# Single edits to a minibinder against TOMM leader peptide-binding protein

The target was TOMM leader peptide-binding protein.

Target sequence: MRLRALPAQLVRIDDGVVVVRGCTEIRIVGERAEETVREVWSMAAAAPVTLEEIVAQYAQPDRASVEQLARKLVERRILVEAESPSGQVAAERGVESSLEIFYWHFGLTEREATSQLNERKLVIIGVNAVSRQLAAALAEANLENFEVVDYALVRNQRLFGLDTEVQLANWPGACRPPARYESWRELSDPGTIDCLIATSDHGATSALLEWNRFALGHGIGFLPIVLRRMVGYIGPFVVPGETACYECLCARENAHLHDHEVLRASEELAPYRQAVSGFFPSMGSILGDIAALELVKFYTGRMPYKVGNLIEVSLLAPSLNSRKVLRVPRCRACAPIMTRSSHSLERADFMPGSQFVAGEQRPEAILQAARERFAGKDDL

Starting binder sequence: GLIMYTTFPFFVPHPDTGELEFGFWRDILERDPDADPDDDSDSARRRSMIFHALDGRTQELPVN

Modelled complex:
Amino acid sequence: MRLRALPAQLVRIDDGVVVVRGCTEIRIVGERAEETVREVWSMAAAAPVTLEEIVAQYAQPDRASVEQLARKLVERRILVEAESPSGQVAAERGVESSLEIFYWHFGLTEREATSQLNERKLVIIGVNAVSRQLAAALAEANLENFEVVDYALVRNQRLFGLDTEVQLANWPGACRPPARYESWRELSDPGTIDCLIATSDHGATSALLEWNRFALGHGIGFLPIVLRRMVGYIGPFVVPGETACYECLCARENAHLHDHEVLRASEELAPYRQAVSGFFPSMGSILGDIAALELVKFYTGRMPYKVGNLIEVSLLAPSLNSRKVLRVPRCRACAPIMTRSSHSLERADFMPGSQFVAGEQRPEAILQAARERFAGKDDL
Amino acid sequence: GLIMYTTFPFFVPHPDTGELEFGFWRDILERDPDADPDDDSDSARRRSMIFHALDGRTQELPVN
Repeated sequence: MRLRALPAQLVRIDDGVVVVRGCTEIRIVGERAEETVREVWSMAAAAPVTLEEIVAQYAQPDRASVEQLARKLVERRILVEAESPSGQVAAERGVESSLEIFYWHFGLTEREATSQLNERKLVIIGVNAVSRQLAAALAEANLENFEVVDYALVRNQRLFGLDTEVQLANWPGACRPPARYESWRELSDPGTIDCLIATSDHGATSALLEWNRFALGHGIGFLPIVLRRMVGYIGPFVVPGETACYECLCARENAHLHDHEVLRASEELAPYRQAVSGFFPSMGSILGDIAALELVKFYTGRMPYKVGNLIEVSLLAPSLNSRKVLRVPRCRACAPIMTRSSHSLERADFMPGSQFVAGEQRPEAILQAARERFAGKDDL
Repeated sequence: GLIMYTTFPFFVPHPDTGELEFGFWRDILERDPDADPDDDSDSARRRSMIFHALDGRTQELPVN
């Protein structure tokens, strides 16, 4: 088995060395610790080497200690198999990406994470300040298996030219242009969609309620994102049959309003309201970026994620809060789906690595994984 | 021999809520103060694994 060193910083200290990669620090102390770690590191950084080749560079009295050091660096994933995904990435010349080091903490390469993300098909409803940045952030994360659909009720007309549809100058260059809603509706197969993300930068609650019902009816994950009155609302991230839905959120919010018929009538005129709405440009962008990270966490399944939670961003305060949305027991949208939970189990592949099916997300599994990760670390 | 201390990002269940909490694990290998100074065996060592929450709370985990 040939080993290769991953990029890291070796920081000399009084009684040894600290190996630094991302948020991980490995302090190694003892007689000649800095010299030995640096020597072992240099051999594996220059070219793939076997453990035997490393040990052979040392006199007989030191070989057992050097072998144990090298094995501990393998356990800490600083040395990796050269033929492994991480070893192949390390063989490439150039600057290691920030995403590569980010994913390394969670047991993934950037390539593996990219593959997992692109196994899922996402549909983003709306061309607006939120979806523009969401699309850009997903593309930057190498999540490319998504479409953006131009749906009139959530359209920000300011992104469109005077005599043309949305212009590419106002849309991220790395992303496909938005699809026309009518064409998308005729050609799309809801059974292939893993998550529907409905966006608005001016409210449009009734439009998002329609998309919530659509997603629930097809067993599709649903993420509503709304910039309304300079407050950002991301979520709840809806898992059909398991969590509260967008209608549950709206029903609980409306329970505190005496005149919600006026509010509803105003929302039904959303295209006209967009024309008289205003916000600072970064307000939509912030929501897009937060949502992109939540989607990455959910679909890679290696980080904690919270389905059924609303993230509320008071953009001018500023403040950010996350809270669980409580289900309304007789919700017109999601209560009927609960009676079809057996079908939801048959579509578990729409909910990849979710906390309710992922063993690594349960307390006992997480504690066991921690114990396994540290097994044998006393062998130096 | 060499002694190794590892700090890395990780998640543990919160003791009150059961929800996964992000923070940092520390593996701390200490010499037993009562052990023979020349004893390098495992019986001369104490090991602890401590989770450090972002709010400063710590949580010790059992070791084998």

All structures and effects on binding described here were computed, not measured.

## The first strand at positions 11 and 6

The binder edit F11E was predicted to weaken binding greatly relative to the starting design, which remained the incumbent. F11, on the binder's first strand, had rested against target F106 and P304, whereas the glutamate variant could not be placed reliably on the target. A charged carboxylate was probably a poor substitute for a phenyl ring against these nonpolar side chains.

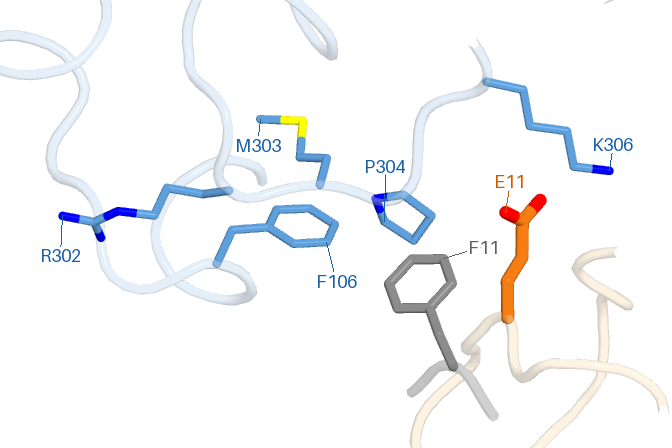
F11E is shown with target F106, P304 and K306, with the old side chain in gray, the new one in orange and target residues in blue. Throughout, dashed lines are the polar contacts of just the one model drawn; the text goes by what most predictions agree on, which may be fewer bonds.

T6Q ranked far lower than the incumbent. Binder T6, on the same strand, had lain against the target's helical residue R76 and formed a hydrogen bond to it. Glutamine can also form hydrogen bonds, but it gave no dependable model of the complex. Threonine is shorter and its branched shape favors strands, so it may have held both the backbone and the polar group in a better position.

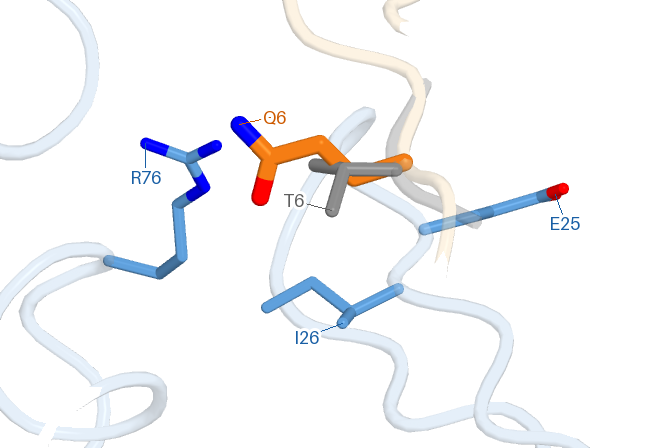
T6Q is shown with target E25, I26 and R76.

The F11H variant scored far below the incumbent. Its binding position was uncertain, so the contacts with target F106 and P304 could no longer be traced. Histidine retains a flat ring but is smaller and more polar than phenylalanine, which suggested that an aromatic ring alone was not enough here.

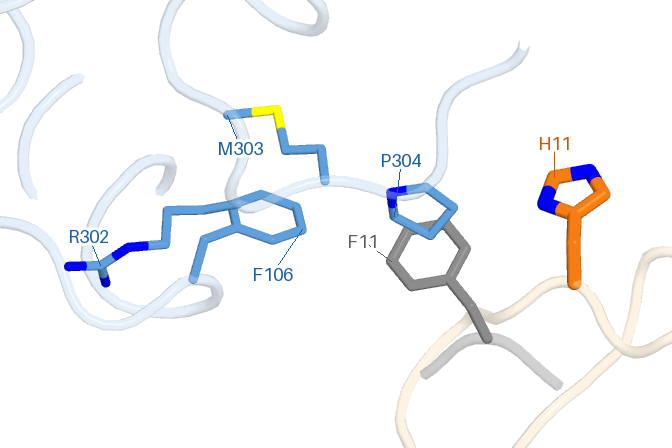
F11H is shown with target F106, R302, M303 and P304.

With T6L, the binder was predicted to bind much more weakly. Leucine lacks the hydroxyl that threonine could offer target R76, and no trustworthy arrangement of the complex emerged. Since a polar and a nonpolar replacement both fared badly, threonine's combination of shape and hydrogen bonding appeared to matter.

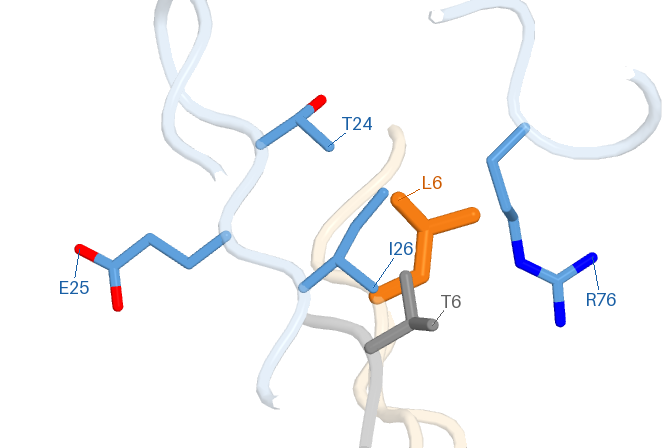
T6L is shown with target T24, E25, I26 and R76.

## The C-terminal loop

L61I ranked about level with the incumbent and was not kept. Binder L61 had contacted L367 in a target helix, while isoleucine found no consistent partner. That nonpolar contact therefore seemed to contribute little.

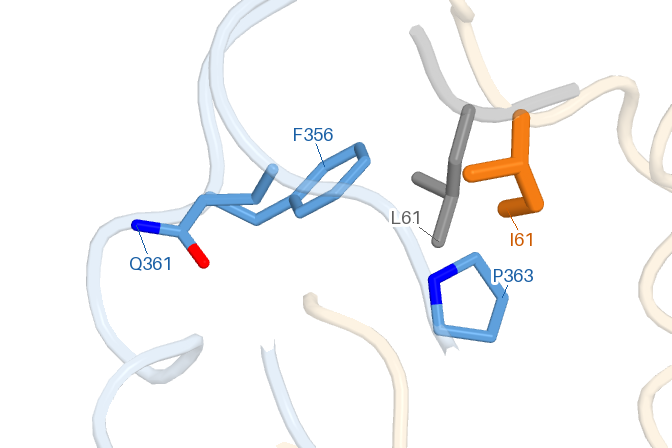
L61I is shown with target F356, Q361 and P363, with the old binder superimposed on the new pose.

## The strand pairing and the nonpolar patch

Y5D was predicted to strengthen binding greatly. Binder Y5 had formed a backbone hydrogen bond with target R27, part of the pairing between the binder's first strand and a target strand, and had also leaned against that arginine. Aspartate kept the backbone bond and gave up the packing. Nearby, binder L2 traded target I28 and L69 for V29, and binder I3 lost its packing against V29.

A negative charge near the positive R27 may have been favorable, although no salt bridge was seen and the contacts did not fully explain the gain. The Y5D variant became the incumbent, and its edit was carried forward.

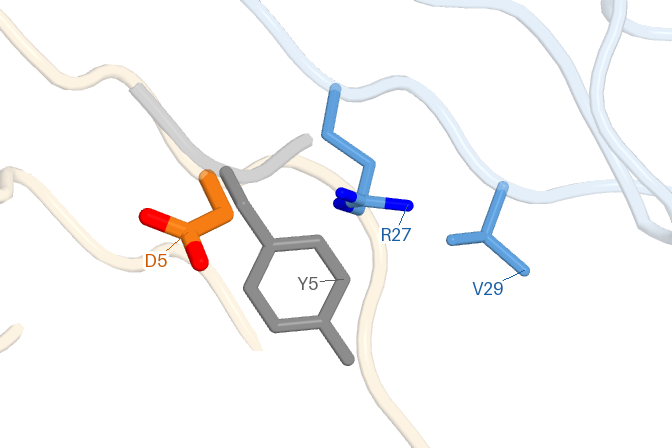
Y5D is shown with target R27 and V29.

Adding F10Y left predicted binding essentially unchanged, and the edit was set aside. In the incumbent, binder F10 on the first strand sat among target F106, I366, A370 and R373. Tyrosine retained these contacts except for R373. The ring common to both residues probably did most of the work, with the hydroxyl tolerated but offering no evident benefit.

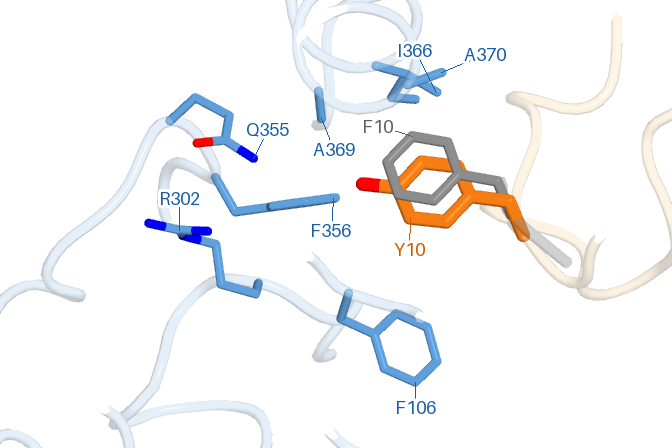
F10Y is shown with target residues including F106, I366, A369 and A370.

F11D scored far below the Y5D incumbent. Binder F11 had lain against target P304 in that design, and the aspartate variant could not be positioned with any certainty. As with glutamate, the likely cost was exchanging a broad nonpolar face for a charge that prefers to stay in water.

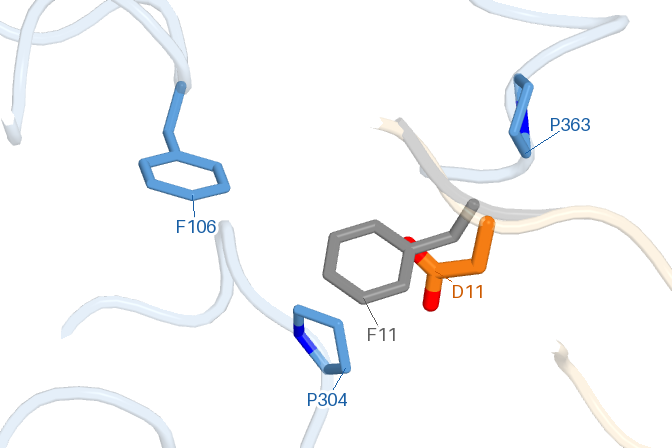
F11D is shown with target F106, P304 and P363.

## Light contacts with the target's helices

The L29K variant was predicted to bind far more weakly than the incumbent. Binder L29, on the second strand, had only grazed target K72, and the edit brought another lysine close to it. Repulsion between the positive charges was a plausible cause. Contacts also changed elsewhere: binder T6 lost target I26, binder L20 lost target I366, and binder L2 exchanged target V29 for I28, G30 and A33.

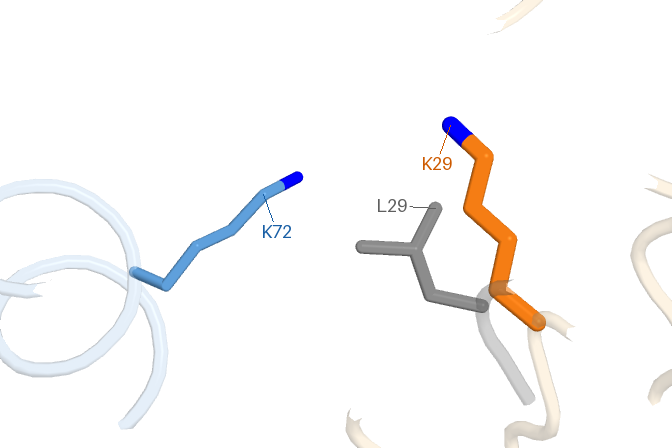
L29K is shown with target K72.

V12I ranked lower than the incumbent. Binder V12, on the first strand, had no persistent contact with the target, and the slightly larger isoleucine just reached target L367. Binder F11 gained target M303, while binder L2 swapped target V29 for L69. These small changes did not account for the decline.

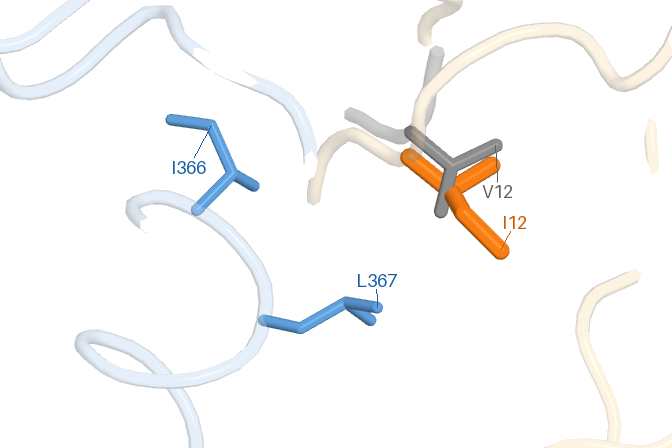
V12I is shown with target I366 and L367.

## Strand side chains and the binder's tail

T6F was predicted to weaken binding. In the incumbent, binder T6 had contacted target I26 and R76 and formed a hydrogen bond to the latter. Phenylalanine kept both neighbors and reached target K72 and L73, but the hydrogen bond was gone. The binder also shifted, separating its M4 from target I26 and its F8 from target F374. The broader packing apparently did not make up for threonine's fit, consistent with the glutamine and leucine variants.

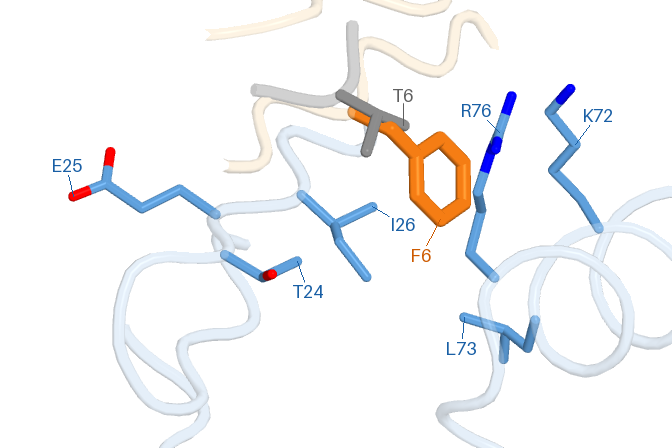
T6F is shown with target I26, K72, L73 and R76.

V63Q scored below the incumbent. Binder V63, in the C-terminal loop, had brushed target R371, whereas glutamine made no lasting contact. The binder settled differently, losing the hydrogen bond from its T6 to target R76 and the contact of its M4 with target I26. The penalty may have come from this distant disturbance, although the contacts did not show how an edit in the tail produced it.

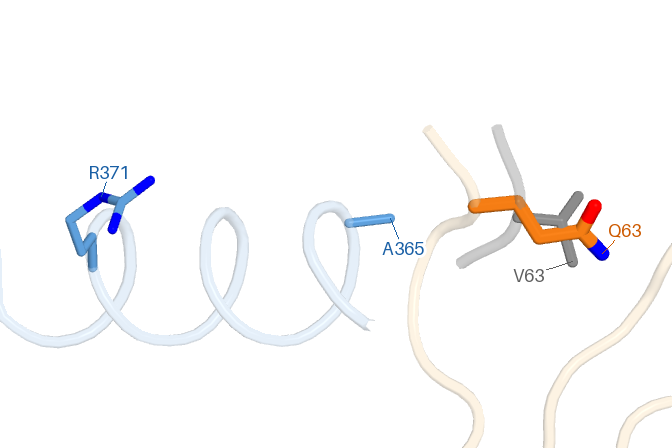
V63Q is shown with target A365 and R371.

With F11V, the design ranked far lower than the incumbent. Valine preserved the contact with target P304 and also touched target F106, but the binder moved, again losing the hydrogen bond between its T6 and target R76 and the packing of its M4 against target I26. A short side chain may have reached this patch only at the expense of the rest of the strand. Taken with the acidic and histidine variants, this suggested that position 11 needed both the size and the nonpolar character of phenylalanine.

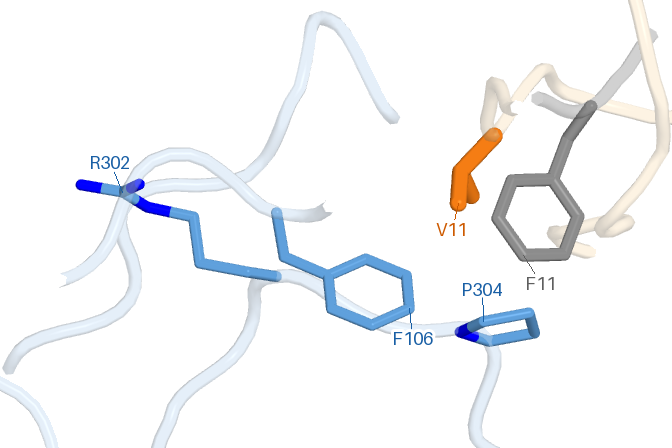
F11V is shown with target F106, R302 and P304.

## The third strand

R45W was predicted to make the incumbent bind more tightly. Binder R45 had formed a hydrogen bond to target Q68, while tryptophan lay against K72, a turn further along the same helix. The binder shifted, and the backbone of its loop residue P37 took up a hydrogen bond to Q68. Binder L2 lost target V29, and binder F10 lost target I366.

An indole ring suits the long hydrocarbon stem of a lysine, and removing arginine may also have eased repulsion near K72, all without leaving Q68 unpartnered. The variant did not separate these possible contributions. R45W was retained alongside Y5D.

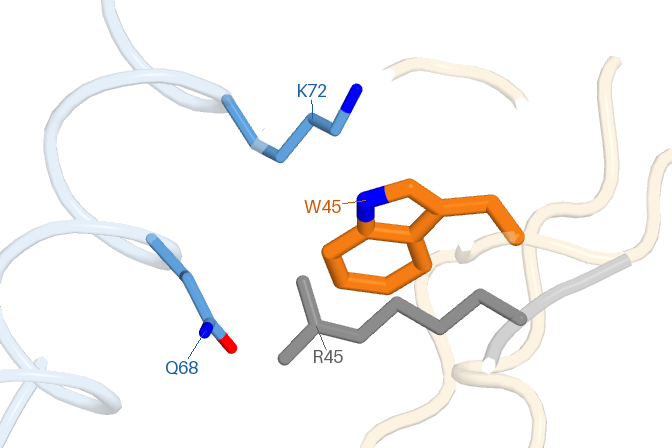
R45W is shown with target Q68 and K72.

## The interface as a whole

The best design overall was Y5D/R45W, which ranked far higher than the starting design and had a confidently predicted interface.

Final binder sequence: GLIMDTTFPFFVPHPDTGELEFGFWRDILERDPDADPDDDSDSAWRRSMIFHALDGRTQELPVN

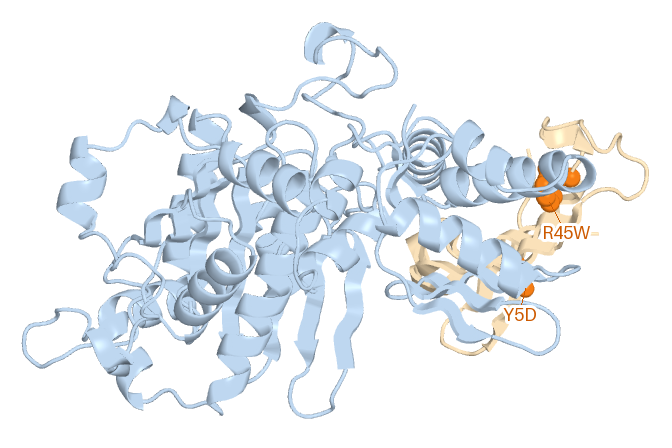
The whole final complex is shown with the target in pale blue, the binder in pale orange and the side chains changed by Y5D/R45W as orange spheres.

The predictions favored a binder whose first strand paired with the target's strand, through backbone hydrogen bonds from binder I3, D5 and T7 to target V29, R27 and E25, respectively. Along that binder strand, they preferred aspartate over tyrosine at position 5, threonine at position 6 beside target R76, and phenylalanine at position 11 against target P304. Position 10 accepted either phenylalanine or tyrosine.

Around target K72, the predictions favored uncharged, hydrophobic side chains, namely leucine at binder position 29 and tryptophan at 45. Binder M4 also contacted K72, and binder E19 and D27 formed salt bridges with target K306 and R76, but none of these binder residues was varied. Binder D40 and D42 remained near the like charges of target E67 and E75, at an untested cost.

The predictions argued against a positive charge facing target K72, an acidic, polar or small residue at binder position 11, and longer or bulkier replacements for binder T6. They also favored keeping valine at binder positions 12 and 63, even though neither had much direct contact with the target.